A nanobody against a DUF1491 family protein

The target is a DUF1491 family protein from Ahrensia.

Target sequence: MARLASSIVVAAITRMASLHNGAAYIRRRGTEGAGAIFITLYDAETRSYALYEPVPQSIASDEEIDRDSRAFSLLEEGKTDMDLNDRFTREERFDPDFWVVDIEGVSAEILKETILIV

Starting nanobody, numbered sequentially rather than by an antibody scheme: QVKLEESGGGLVQAGGSLRLSCAASERIDSKEVVAWFRQAPGAEREFVAVIFFNLELTYYADSVKGRFTISRDNAKVTVYLQMNNLKREDTAVYFCAVMPALRLSSSRSDKDYWGQGTQVTVSS

Predicted structure:
């Protein structure tokens, strides 16, 4: 099965943030190839984070999304940094190989130009 | 429907160079990603290189980094893979793929944006 490695996708997200005068930080480094990618987006107006989670490939097929595609969905908004840390602590118990990329200074509309959000 | 045609393959001696082309039937959207993969006999397809048009970003597999360069023309209809200092291990069928940003299609359906491949053979 041919797809881009998770590390390449994270690099693309990081580059996107830089090009739009924002910043991206790797909060958690996962496995290079297949690690799940979680994205947080800071909203300066609400002073809170939005959390985007990867769409499972089985659900992606049901939504007519190519199963090899990396799609994301907005999971939660209005989260504190502590809420996110608690969430990722829980995620680590299920899957220790995931990535977390924090983005700031970039709007949700710009993010959607780079990644598929369903 | 976008159609892709690879060209530029052939037989070359080790240490030589080849330039592969991936020509699209229509302009490649700036949000799309173009990647090269290769498949040696008896192996699975492996990633070679990728170019993100709207991010001005390229990435390479470790095995080809420093020897291969991916680029595009200004009309955004042709992507190139310049292959220098070729080794016997580079012998494979090379495929280009056009896909939406940050995702790949591996299906051979009518929605596939894969070419038919071009053979590269590196002799001793």

All structures and binding verdicts here come from computation, not experiment.

What happens if the binder's Phe52 goes to Leu in CDR2, with Leu102 to Val and Leu104 to Ser in CDR3? Result: predicted affinity is lower, so the starting sequence remains the working design. Phe52 lay against target Leu4, Ile8 and Ala12, whereas leucine reaches only Ala11 and Ala12. The pose shifts, and framework Phe47 also loses Leu4 and Ile8. Uncovering this hydrophobic patch may outweigh Ser104's new hydrogen bond to target Glu113.

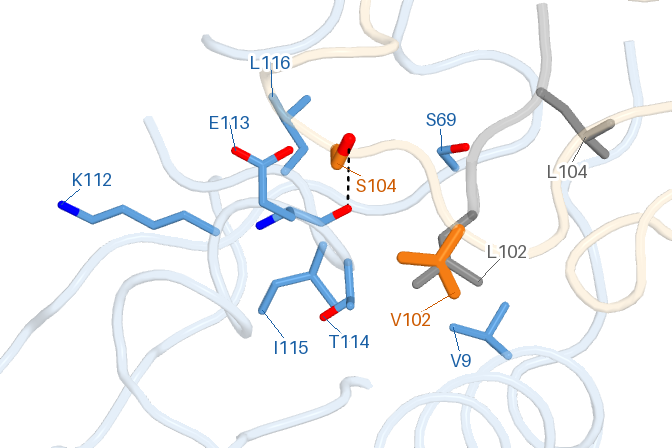
Leu102 to Val and Leu104 to Ser near target Val9, Glu113 and Ile115, with old side chains gray, new ones orange and target residues blue. Each close-up shows one of several predicted models, with close polar atoms joined by dashes; the discussion ignores those that don't recur across predictions.

How do Glu56 to Asp and Leu57 to Phe in CDR2 fare with Met99 to Phe in CDR3? Result: they are predicted to be neutral and are dropped. Phe57 adds target Ala11 to leucine's contacts with Ala12 and Arg15, and Phe99 reaches Leu4. However, binder Tyr59 loses Ala11, so some contact merely changes hands.

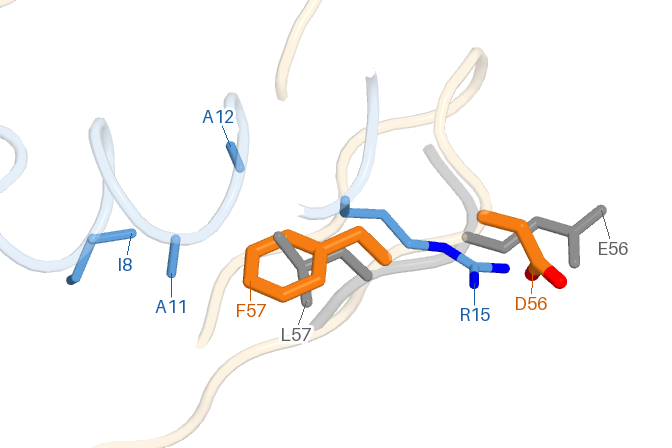
Leu57 to Phe and Glu56 to Asp beside target Ala11, Ala12 and Arg15.

What about Arg103 to Gln and Ser105 to Asn in CDR3? Result: predicted affinity is about the same, and neither stays. Arg103 rested on target Leu116, which glutamine only grazes, suggesting that this contact matters little. Position 105 remains peripheral.

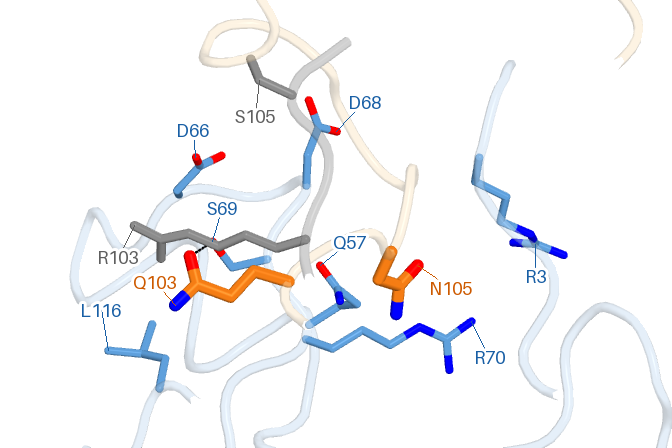
Arg103 to Gln and Ser105 to Asn near target Asp66, Asp68 and Leu116.

And Ala101 to Gly with Arg103 to His, in the same loop? Result: the pair is predicted to be neutral, leaving the working design unchanged. His103 trades target Leu116 for Thr114 and Ile115, hydrogen bonding to the Thr114 backbone. Neither residue at 101 makes lasting contact.

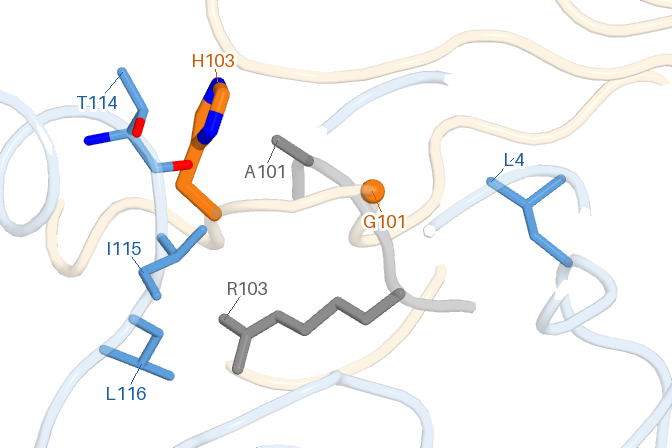
Arg103 to His and Ala101 to Gly, overlaid near target Thr114, Ile115 and Leu116.

Suppose Arg103 to His comes with Leu55 to Tyr in CDR2? Result: the variant underperforms in silico and is discarded. The model cannot place it reliably. Leu55 had nestled against target Ala12, Met16 and Leu19, with a backbone hydrogen bond to Arg15. Since His103 was just tolerated, the bulkier tyrosine is the likelier cause.

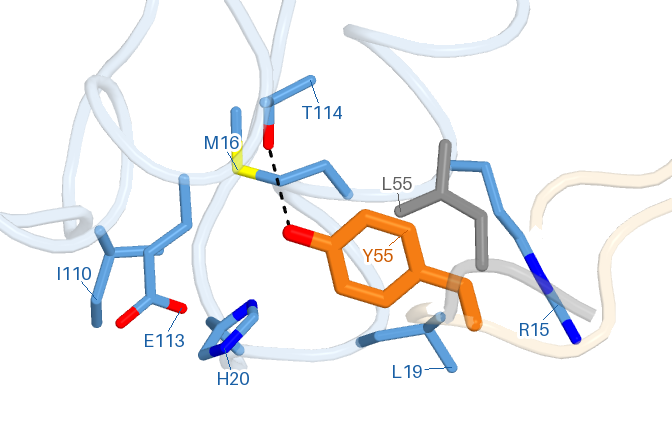
Leu55 to Tyr with target Arg15, Met16 and Leu19.

What do Ala101 to Gly, Arg103 to Lys and Ser106 to Ala do in CDR3? Result: no change in affinity is expected, and none is kept. Lysine preserves the charge and the contact with target Leu116 while adding Ser69. Position 106 only brushes target Asp66 either way.

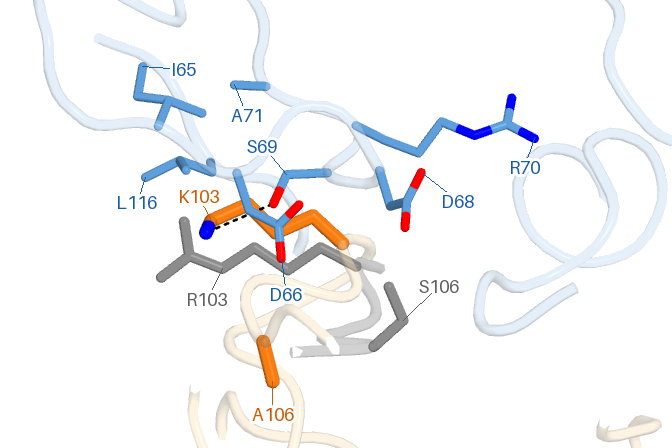
Arg103 to Lys and Ser106 to Ala near target Asp66, Ser69 and Leu116.

How does the binder take Tyr59 to Phe in CDR2 and Ser105 to Lys in CDR3? Result: it performs about equally in silico, so the working design stands. Phe59 covers target Ile8 and Ala11 as tyrosine did, so the hydroxyl seems dispensable. Lys105 hardly engages, while binder Asp112 comes close to the like-charged target Asp66.

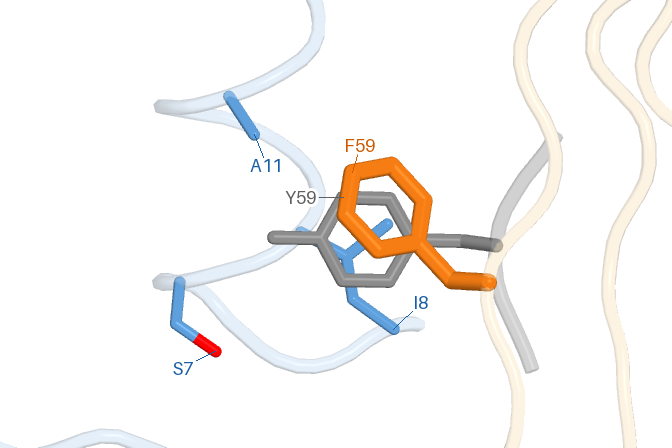
Tyr59 to Phe beside target Ile8 and Ala11.

What follows from Arg103 to Ser and Leu104 to Val in CDR3? Result: the swaps are predicted to be neutral and are set aside. In a shifted pose, Ser103 bonds backbone to backbone with target Leu116, while position 104 exchanges its backbone bond to target Ser69 for contact with Lys112. This stretch appears able to settle in several ways.

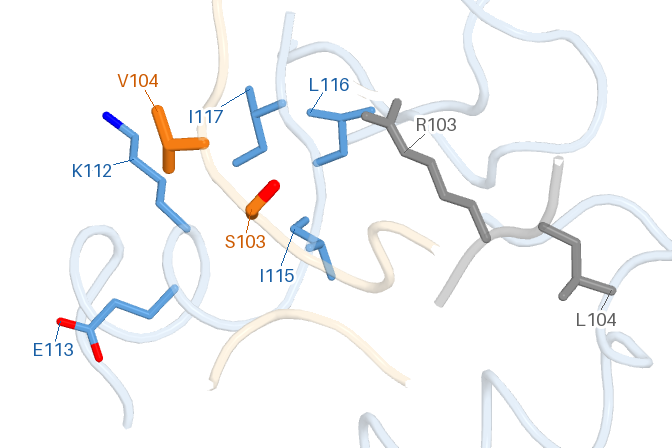
Leu104 to Val and Arg103 to Ser, overlaid near target Lys112 and Leu116.

What if CDR3 takes Arg103 to Lys, Leu104 to Arg and Asp112 to Thr? Result: predicted affinity is higher, and this becomes the working design. Binder Asp112 had no stable partner, but threonine hydrogen bonds to target Asp68 and, through its backbone, Asp66. Lys103 moves from target Leu116 to residues 112 to 115, while Arg104 loses the Ser69 bond and skims Asp66. Less negative charge plausibly suits this acidic loop, though no swap is isolated.

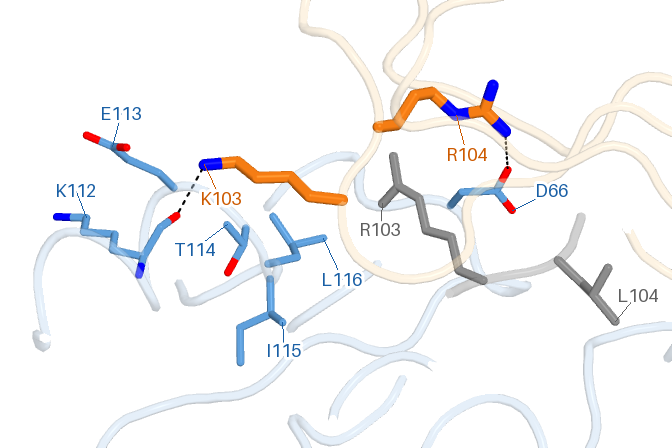
Arg103 to Lys and Leu104 to Arg, overlaid near target Asp66, Lys112 and Ile115.

From there, what do Leu57 to Phe in CDR2 and Asp110 to Gly in CDR3 bring? Result: they are expected to enhance affinity, and both are carried forward. Phe57 lies against target Ala11, Ala12 and Arg15, which leucine was by now only brushing. Gly110 removes an acid near target Glu64 and Asp66 and makes a backbone hydrogen bond to Ser69, although two backbone bonds to Asp66 lapse. Phe57 was part of a neutral round earlier, so charge relief may contribute.

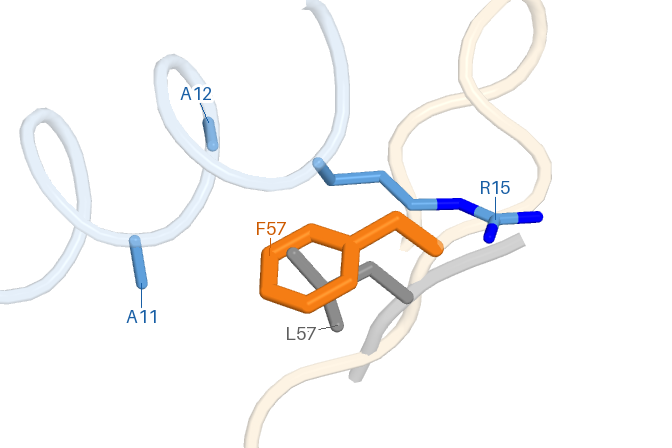
Leu57 to Phe against target Ala11, Ala12 and Arg15.

How about Val33 to Leu in CDR1 with Phe52 to Ile in CDR2? Result: the variant is less likely to bind, by the model, and is dropped. Leu33 gains target Leu4, but Ile52 loses Leu4 and Ile8 and scarcely meets Ala12. As in the first round, an aliphatic side chain seems a poor substitute for the ring.

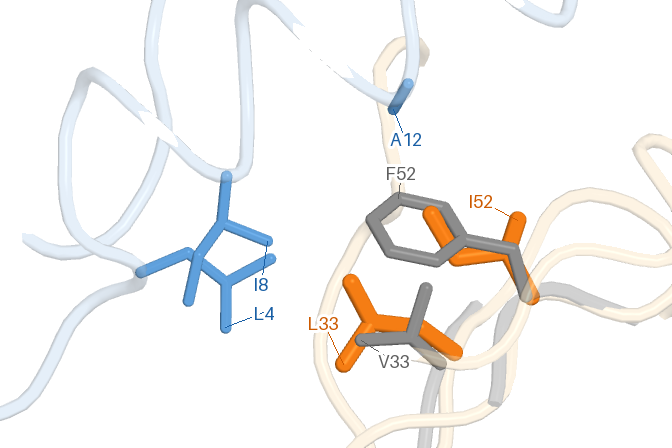
Phe52 to Ile and Val33 to Leu near target Leu4, Ile8 and Ala12.

What comes of Arg104 to Gln, Ser109 to Ile and Gly110 to Leu in CDR3? Result: predicted affinity holds level, and the working design stays. Arg104 had settled into a salt bridge with target Asp66; glutamine instead hydrogen bonds to that residue's backbone and to Ser69, perhaps compensating. Leu110 loses glycine's Ser69 bond, and Ile109 finds no partner.

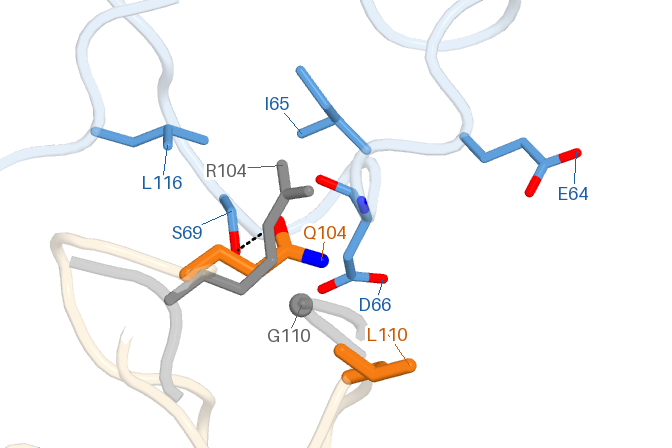
Arg104 to Gln and Gly110 to Leu near target Ile65, Asp66 and Ser69.

And Leu102 to Glu with Gly110 to Lys, also in CDR3? Result: the pair is predicted to be deleterious and is not kept. Leu102 had contacted target Ala12, Ile13 and Ile115, with a backbone bond to Leu116. In a shifted pose, glutamate lies by Lys112 and Leu116 instead. Lys110 gains a salt bridge to target Glu63, which apparently cannot repay the lost hydrophobic packing.

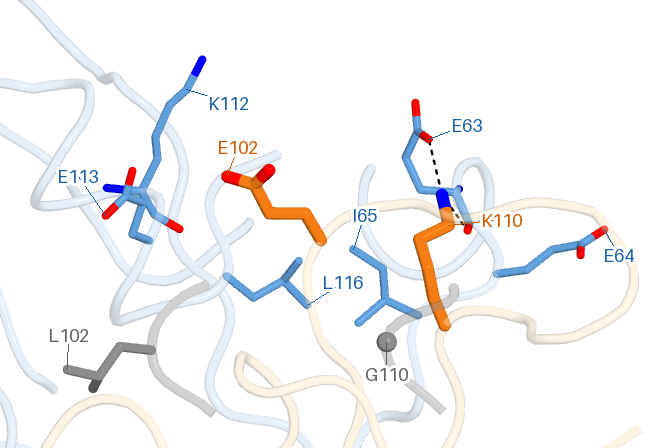
Leu102 to Glu and Gly110 to Lys, overlaid near target Glu63, Lys112 and Leu116.

Where do Leu55 to Ser in CDR2 and Leu102 to Ile in CDR3 lead? Result: predicted affinity is far lower, and both are discarded. No dependable pose emerges. Serine is probably too small and polar to cover target Ala12, Met16 and Leu19, and isoleucine's branching may fit poorly by Ile13 and Ile115, but the two effects cannot be separated.

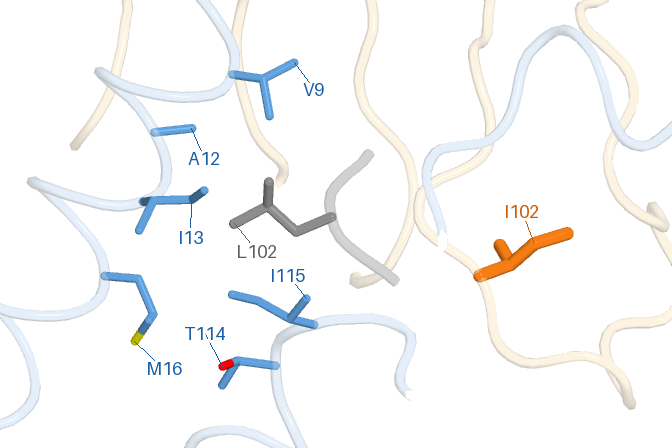
Leu102 to Ile, laid onto the earlier pose near target Ala12, Ile13 and Ile115.

What is the effect of Asn54 to Tyr and Phe57 to Leu in CDR2? Result: they are expected to reduce affinity, so the working design is retained. Asn54 only grazed target Leu19, and tyrosine gains a hydrogen bond to His20. Leu57, however, keeps Arg15 alone, suggesting that a broad ring better covers the small Ala11 and Ala12.

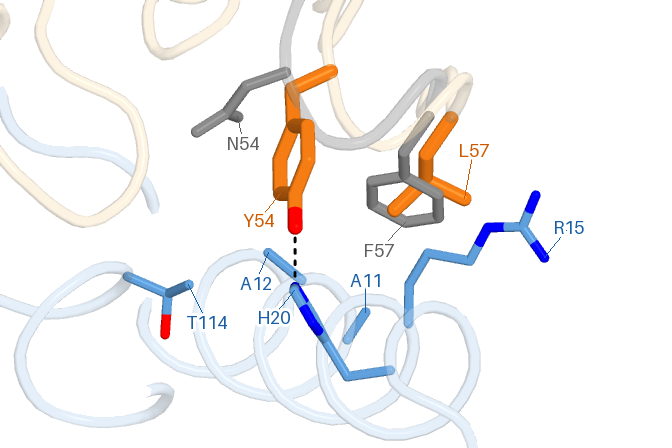
Phe57 to Leu and Asn54 to Tyr near target Ala11, Ala12, Arg15 and His20.

What about Phe52 to Tyr in CDR2 with Met99 to Tyr in CDR3? Result: this variant outperforms the working design in silico and replaces it. Met99 touched target Arg3 and Leu4; tyrosine keeps Leu4, adds Asp68 and hydrogen bonds to the Ala2 backbone, plausibly through its hydroxyl. The pose shifts, bringing binder Leu102 against target Leu116 and Ile117. Tyr52 retains only Ala12, so its contacts do not explain the gain.

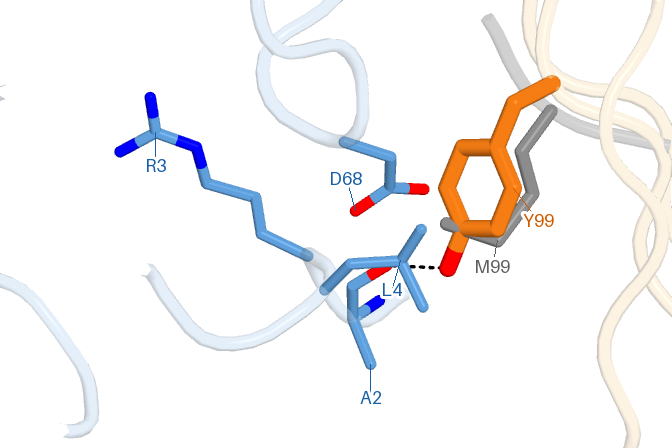
Met99 to Tyr, overlaid near target Ala2, Arg3, Leu4 and Asp68.

How do Tyr52 to Leu in CDR2 and Lys111 to His in CDR3 compare? Result: the variant is far less likely to bind, by the model, and is dropped. Leu52 hardly reaches target Ala12, binder Leu55 slips off it too, and Leu102 loses Leu116 and Ile117. Position 111 stays marginal, though it gives up a positive charge near target Glu64 and Asp66. The ring at 52 may support the surrounding interface.

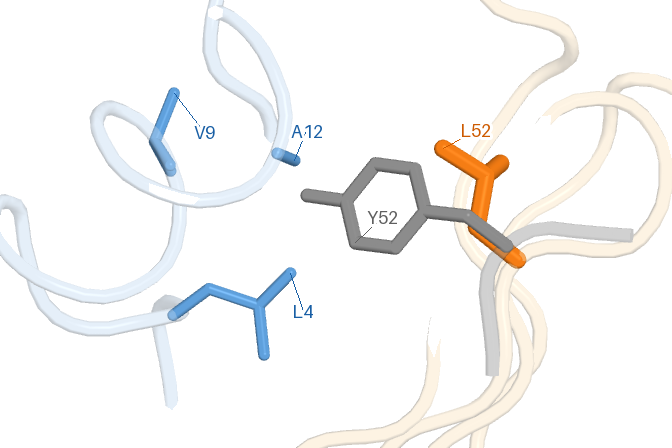
Tyr52 to Leu near target Leu4, Val9 and Ala12.

The best design comes from round sixteen, with a confidently modelled interface and far higher predicted affinity than the start. It carries Phe52 to Tyr, Leu57 to Phe, Met99 to Tyr, Arg103 to Lys, Leu104 to Arg, Asp110 to Gly and Asp112 to Thr.

Final sequence: QVKLEESGGGLVQAGGSLRLSCAASERIDSKEVVAWFRQAPGAEREFVAVIYFNLEFTYYADSVKGRFTISRDNAKVTVYLQMNNLKREDTAVYFCAVYPALKRSSSRSGKTYWGQGTQVTVSS

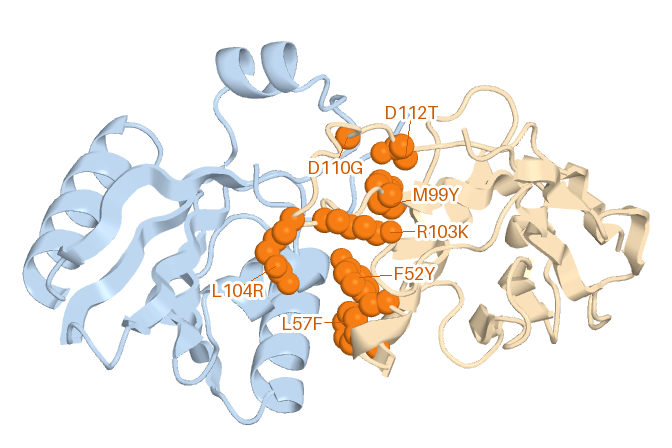
The final complex, with the target pale blue, the binder pale orange and side chains that differ from the start as orange spheres.

What, then, does this target want? The predictions favor hydrophobic cover for its Leu4 and the helix face from Ile8 to Met16, supplied by binder Phe47 and Val50, aromatic rings at 52, 57 and 59, and leucine at 55. They also favor Leu102 against the target's hydrophobic tail, and Tyr99 reaching target Ala2 and Leu4. Opposite the acidic loop around Asp66 and Asp68, they favor uncharged residues that offer hydrogen bonds, such as binder Gly110 and Thr112. Binder positions 101, 103, 105 and 106 appear tolerant.

Because swaps always came in groups, individual roles remain inferences. Still, the predictions argue against losing the ring at 52, replacing Leu55 or Leu102, and placing acids opposite the target's acidic loop.